Client: The target is a WG repeat-containing protein from Methylobacteriaceae: MSREIVRDRAGRVLGWYEDNGISGRINARDASGRWIGFYDKKLNETRDPGGRLLAKGNVLPSLIFRP

The starting nanobody is: QVQLQESGGGLVQPGSSLRLSCAASGFTFSEYNMHWVRQAPGKGPEWVSSINPKGDITNYATSVKGRFSISRDNPSKTLYLQMNSLRPEDSAVYYCARMGPTITYSPSDGKVYRGQGTQVTVSS

Folding the sequences together gives this model.
Amino acid sequence: MSREIVRDRAGRVLGWYEDNGISGRINARDASGRWIGFYDKKLNETRDPGGRLLAKGNVLPSLIFRP
Amino acid sequence: QVQLQESGGGLVQPGSSLRLSCAASGFTFSEYNMHWVRQAPGKGPEWVSSINPKGDITNYATSVKGRFSISRDNPSKTLYLQMNSLRPEDSAVYYCARMGPTITYSPSDGKVYRGQGTQVTVSS
């Protein structure tokens, strides 16, 4: 499992990405650890936790960098 | 080491256009998804747009769709954001970002996910 922490300029955690090396997915979690979506590397698609297509391509930053 | 340098910002009137550039070095630019993120005073950072390595898949925040266009030139290692029909709410510091293991100010792996940013101010 690799994990990349996303922080703002002040060092506060905004969320993180997780890759277990097995599923072919990169999961995104918010600062509280809630699963908020994933990127499927093989299909090149970003989806919400229910599997609904959000976009073709990797837009996981759209789930972490929210207004 | 990964370096990103934004340019092209300025002070403009509503309805104006600007083209932002981001010069990249220290990594194989053509292999990475690239993004624009902006941050207005007193607000958290907001994702603006994304582009895939090949440059043929683009995505935009709903607030900018139809007005902004992301592009890249892989030979020159340059990312662009064409901003048309600018509005006061577009005023922010704009950052280009490589999304991968490091998209924050993390010194642990020596990579920088964004540059210093370029200021865009839209006011009458």
């Amino acid at each position: 499992m690799s994990r990349e922490i996303v922080r703002d300029r002040a060092g506060r955690v905004l969320g993180w990405y997780e890759d277990n090396g097995i599923s072919g997915r990169i999961n995104a979690r918010d600062a509280s650890g809630r699963w908020i979506g994933f990127y499927d590397k093989k299909l090149n698609e970003t989806r919400d936790p229910g599997g609904r297509l959000l976009a073709k391509g990797n837009v996981l930053p759209s789930l972490i960098f929210r207004p | 080491q990964v370096q990103l340098q934004e340019s092209g910002g300025g002070l403009v009137q509503p309805g104006s256009s600007l083209r932002l550039s981001c010069a990249a070095s220290g990594f194989t630019f053509s292999e990475y998804n690239m993004h624009w993120v902006r941050q207005a005073p007193g607000k958290g950072p907001e994702w603006v747009s994304s582009i895939n390595p090949k440059g043929d898949i683009t995505n935009y925040a709903t607030s900018v769709k139809g007005r902004f266009s992301i592009s890249r030139d892989n030979p020159s290692k340059t990312l662009y954001l064409q901003m048309n029909s600018l509005r006061p709410e577009d005023s922010a510091v704009y950052y280009c970002a490589r999304m991968g293991p490091t998209i924050t100010y993390s010194p642990s792996d020596g990579k920088v996910y964004r540059g210093q940013g370029t200021q865009v101010t839209v006011s009458s």

Consultant: All structures and binding outcomes here are computed predictions, unsupported by experiment.

Client: Numbering sequentially along each chain, the first round makes p.Asn59Ser and p.Thr102Gln in the binder. In CDR2, Asn59 hydrogen-bonds to the target's Lys56 backbone and rests against its Val59; in CDR3, Thr102 grazes target Glu4. Any binding benefit?

Consultant: None. The pair is a large predicted liability, with no reliable pose. Serine may be too short for that hydrogen bond, though either change could be responsible.

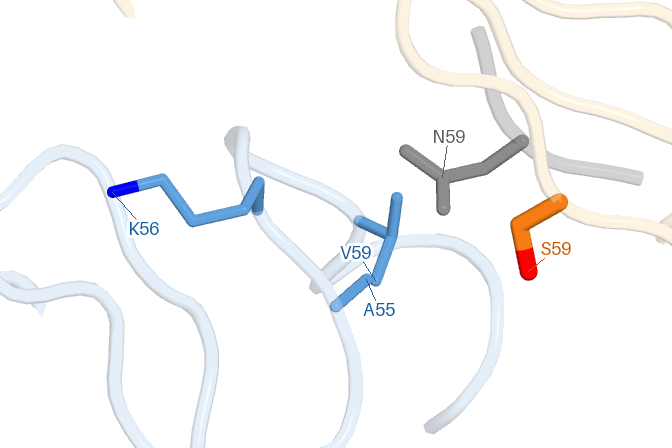
Binder p.Asn59Ser beside target Ala55, Lys56 and Val59, with the old side chain gray, the new one orange and target residues blue. Only one of the repeated predictions is pictured each time, with dashes for its possible hydrogen bonds; a bond that most other predictions lack is treated as absent in the text.

Client: Our template, the best design so far, is still the original. Its CDR2 Pro53 has no stable target contact. Would swapping to p.Pro53Asn improve our hit?

Consultant: No, a predicted setback, without a convincing pose. Contacts don't explain it; perhaps proline's rigidity shapes the loop.

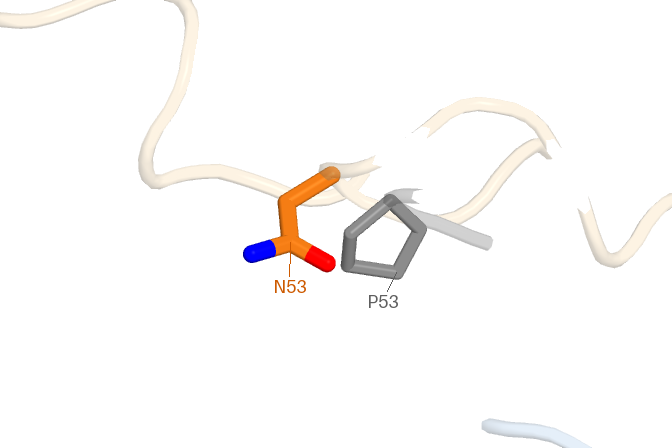
Binder p.Pro53Asn, with no target residue close enough to draw.

Client: In CDR1, His35 lies against target Pro61, while binder Asn59 meets target Lys56 and Val59. Could p.His35Ala with p.Asn59Asp cost some grip?

Consultant: Yes, the modelled grip loosens sharply, and placement becomes uncertain. Alanine probably sacrifices packing, and aspartate lacks asparagine's hydrogen-bond donor, but their effects aren't separated.

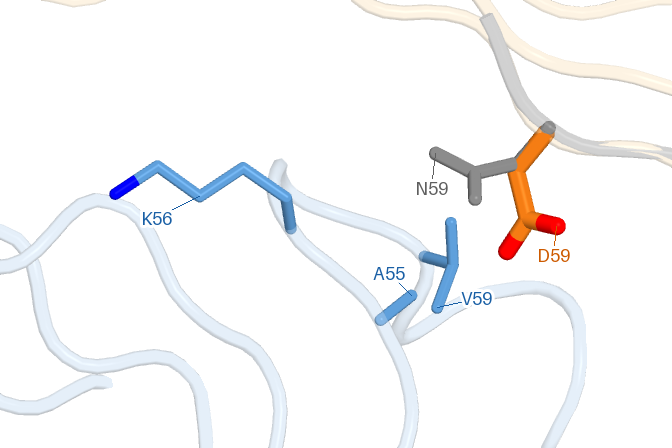
Binder p.Asn59Asp, laid onto the earlier pose, near target Ala55, Lys56 and Val59.

Client: CDR1's Asn33 brushes target Asn58, and CDR3's Thr104 brushes target Ile5 and Arg7. Following p.Asn33Trp and p.Thr104Asn, how does binding compare?

Consultant: It is predicted to be far worse than the template's, with no dependable pose. Tryptophan might crowd this edge, though the other change may contribute.

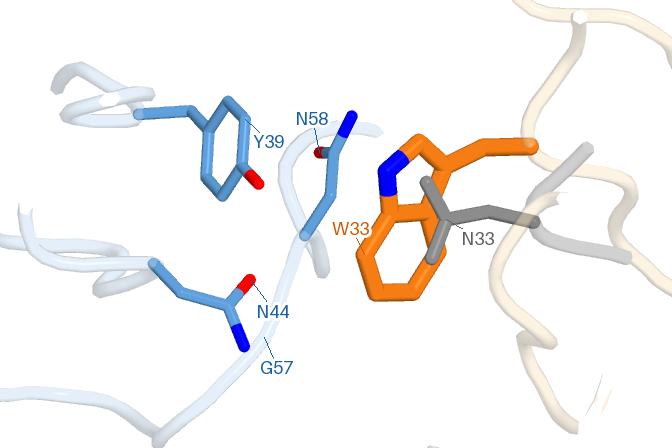
Binder p.Asn33Trp near target Tyr39, Asn44, Gly57 and Asn58.

Client: Take p.Asn59Gln alone, at the contact with target Lys56 and Val59. Good idea or bad for binding?

Consultant: Bad idea; expected binding drops steeply, and no clear pose emerges. Glutamine keeps the amide but adds a carbon, suggesting that reach matters for this backbone hydrogen bond.

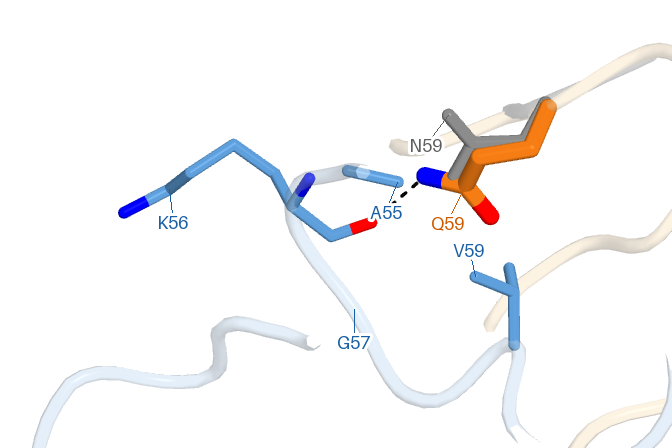
Binder p.Asn59Gln beside target Ala55, Lys56, Gly57 and Val59.

Client: Binder Thr102 only skims target Glu4. Does p.Thr102Ile undermine what the template does well?

Consultant: No, it builds on it, with better predicted binding, and becomes the template. Ile102 has no steady target contact, so the reason is unclear; it may favor a useful CDR3 shape.

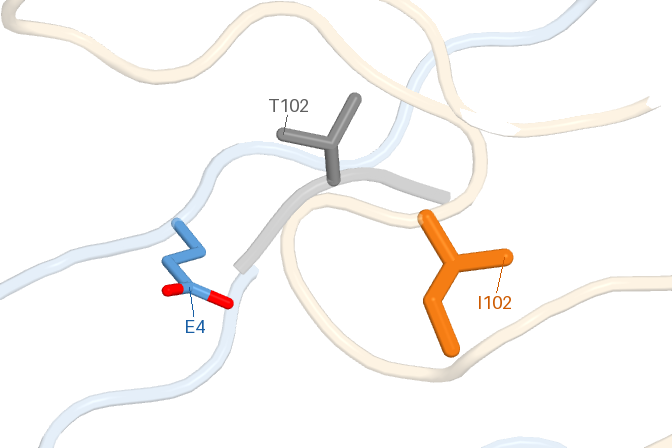
Binder p.Thr102Ile near target Glu4.

Client: Any benefit from p.Asn59Glu, replacing the amide that bonds to target Lys56 and sits against target Val59?

Consultant: None, it's a major computed liability, leaving no trustworthy pose. Glutamate is longer and cannot donate that bond. Together with serine, aspartate and glutamine, it suggests the site needs both asparagine's length and its amide.

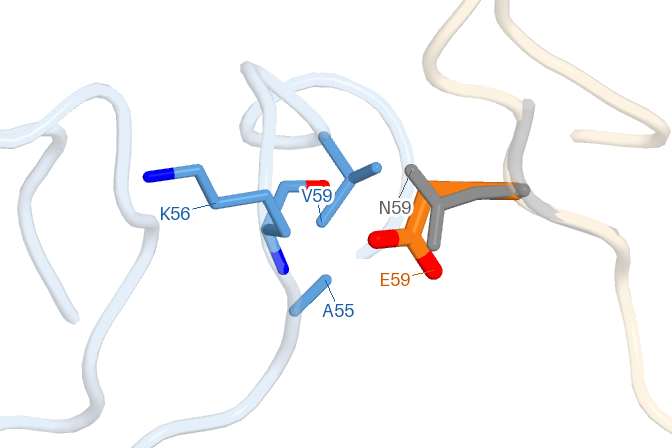
Binder p.Asn59Glu, laid onto the earlier pose, near target Ala55, Lys56 and Val59.

Client: CDR3's Lys111 and Val112 make no lasting target contacts. Would swapping the template for the p.Lys111Met and p.Val112Thr variant improve our hit?

Consultant: Yes, a predicted improvement, and both carry forward. The pose shifts: Met111 lightly touches target Glu4 and Ile5, Thr112 has no steady partner, and the binder's Gly115 backbone hydrogen-bonds to target Arg9. Removing a positive charge may help near this arginine-rich stretch of target, but neither change is tested alone.

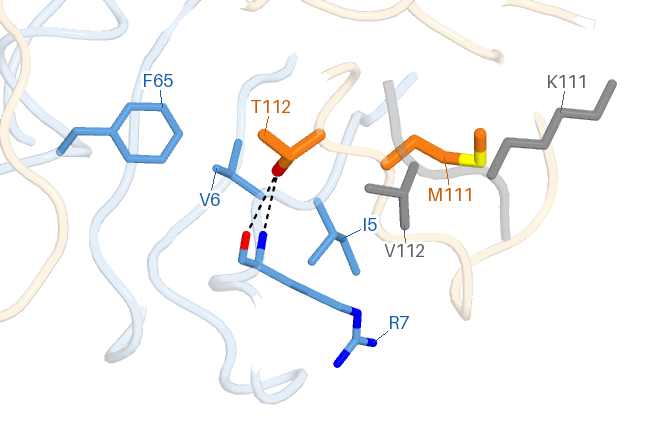
Binder p.Lys111Met and p.Val112Thr near target Ile5, Val6, Arg7 and Phe65, with the old binder laid onto the new pose.

Client: Binder His35 rests on target Pro61, and binder Met111 grazes target Glu4 and Ile5. Could p.His35Val with p.Met111Trp cost some grip?

Consultant: Yes, the predicted grip loosens. Val35 still meets target Pro61, and Trp111 leans on target Arg9 in a shifted pose. Packing appears at target Val6, Arg7 and Asn58, but binder Met99 leaves target Tyr17 and binder Gly115 loses its hydrogen bond. Those losses may outweigh the gains.

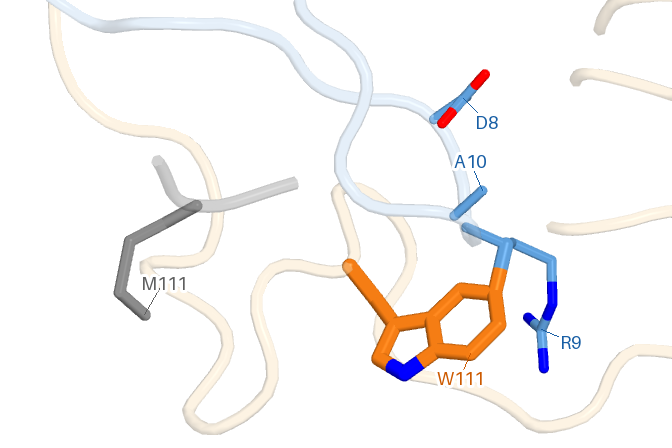
Binder p.Met111Trp near target Asp8, Arg9 and Ala10, with the old binder laid onto the new pose.

Client: CDR2's Ser50 skims target Asn58 and Val59; CDR3's Met99 nestles against target Tyr17 and Pro61. Following p.Ser50Leu and p.Met99Ile, how does the binder compare?

Consultant: It is modelled to bind far worse than the template, without a settled pose. Leucine's bulk or isoleucine's branching could disrupt the fit.

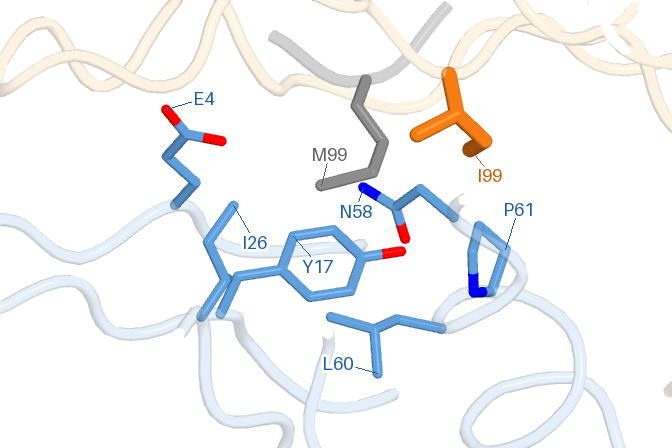
Binder p.Met99Ile among target residues including Tyr17, Ile26 and Pro61.

Client: And p.Met99Leu alone, at that contact with target Tyr17 and Pro61: good idea or bad?

Consultant: Bad idea; predicted binding falls a long way. Leucine keeps both partners, so the contacts don't explain it. Methionine's flexible, unbranched chain may fit where branched ones struggle.

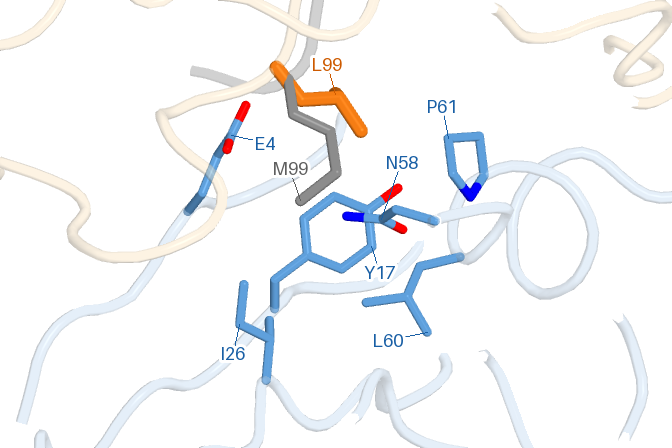
Binder p.Met99Leu among target residues including Tyr17, Ile26 and Pro61.

Client: CDR3's Pro107 just reaches target Arg3 and Ile5. Does p.Pro107Tyr undermine the template?

Consultant: No, it keeps pace in the predictions, and the template stays. Tyrosine finds no stable partner, so its ring probably adds little.

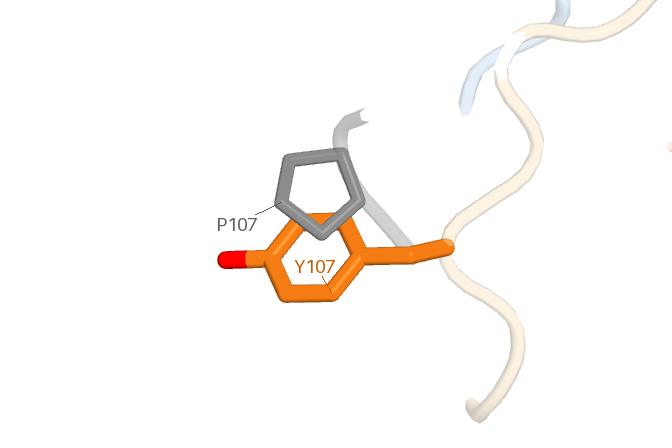
Binder p.Pro107Tyr, with the old binder laid onto the new pose and no target residue close enough to draw.

Client: CDR3's Gly100 hydrogen-bonds through its backbone to target Glu4. Any benefit from p.Gly100Met?

Consultant: None, it's a predicted liability. The bond survives, and binder Tyr113 even gains packing against target Phe65, so contacts offer no explanation. The loop may need glycine's backbone freedom.

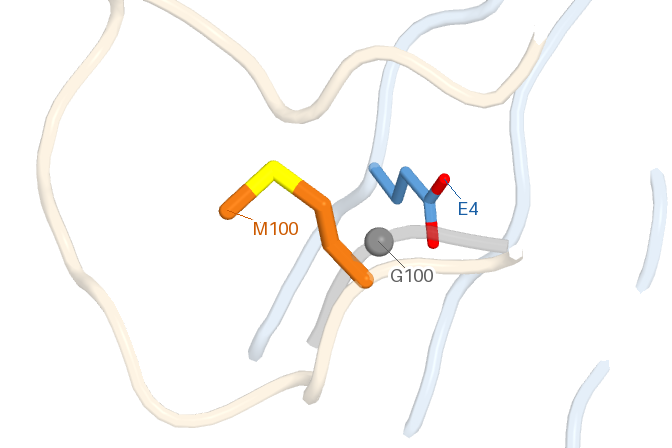
Binder p.Gly100Met beside target Glu4.

Client: Binder Asn33 brushes target Asn58. Would swapping to p.Asn33Ser improve our hit?

Consultant: No, it's predicted to be a lateral move and isn't kept. Serine retains that light touch. Binder Met99 trades target Pro61 for Ile26, and binder Thr112 hydrogen-bonds to target Glu4, perhaps balancing out.

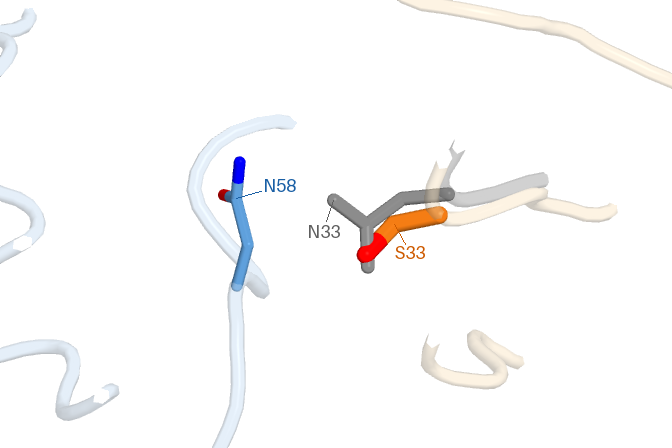
Binder p.Asn33Ser beside target Asn58.

Client: This round makes p.Pro107Asp, where proline grazes target Arg3 and Ile5. Could that cost some grip?

Consultant: No, the modelled grip tightens, and this becomes the template. Asp107 has no steady target contact, though binder Pro45 gains packing against target Asp8. Since tyrosine brings no gain, losing proline seems insufficient; negative charge may suit the target's arginines at a distance.

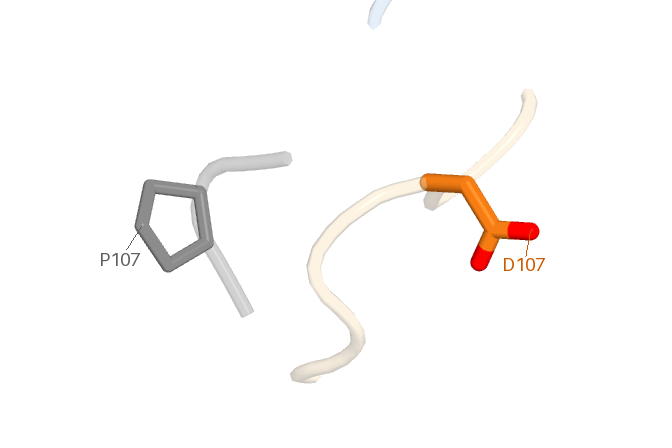
Binder p.Pro107Asp, with the old binder laid onto the new pose and no target residue close enough to draw.

Client: Binder His35 sits against target Pro61. Following p.His35Ile, how does binding compare?

Consultant: It is predicted to be comparable, so the template stays. Isoleucine contacts target Pro61 and Phe65. Binder Thr112 also reaches that Phe65, and binder Tyr113 bonds to the target's Arg9 backbone, but binder Gly110 loses its backbone bond with target Ile5. These effects plausibly cancel.

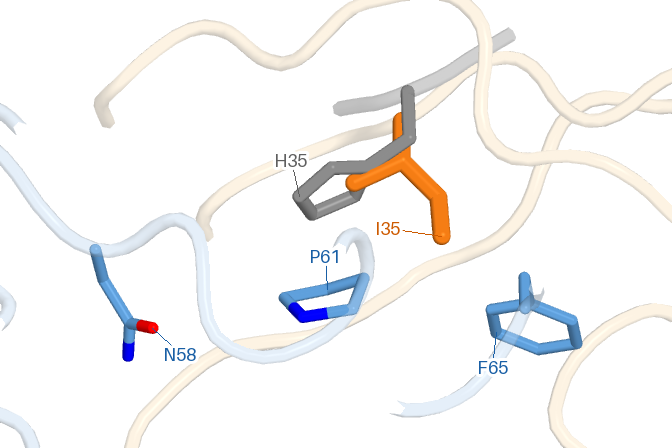
Binder p.His35Ile near target Asn58, Pro61 and Phe65.

Client: Which design is best overall?

Consultant: The one carrying p.Thr102Ile, p.Pro107Asp, p.Lys111Met and p.Val112Thr, with a confidently modelled interface and far better predicted binding than the start: QVQLQESGGGLVQPGSSLRLSCAASGFTFSEYNMHWVRQAPGKGPEWVSSINPKGDITNYATSVKGRFSISRDNPSKTLYLQMNSLRPEDSAVYYCARMGPIITYSDSDGMTYRGQGTQVTVSS

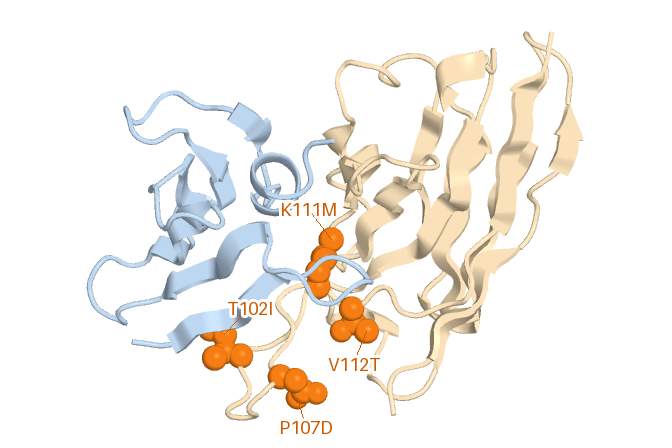
The final complex, with the target pale blue, the binder pale orange and side chains differing from the start as orange spheres.

Client: So what does this target want from a binder?

Consultant: The predictions favor hydrophobic cover over target Val59, Pro61 and Phe65. The binder's framework supplies Val37, Pro45 and Trp47, the last also bonding backbone to backbone with target Phe65. Binder His35, Met99 and Met111 complete that cover in the final model, with Met99 also reaching target Tyr17.

They also favor hydrogen bonds along the target's stretch from Glu4 to Arg9. The backbones of binder Ile102 and Gly110 engage target Glu4 and Ile5 respectively, while binder Tyr95, Tyr113 and Gly115 converge on target Arg9.

For predicted binding, keep the binder's short amide at 59, unbranched methionine at 99, glycine at 100 and proline at 53. Isoleucine is tolerated at 35 and serine at 33. Be wary of bulk at 33, 50 and 111, though that evidence comes from paired changes. The gains come from CDR3 positions with little initial contact: isoleucine at 102, aspartate at 107, and methionine with threonine at 111 and 112.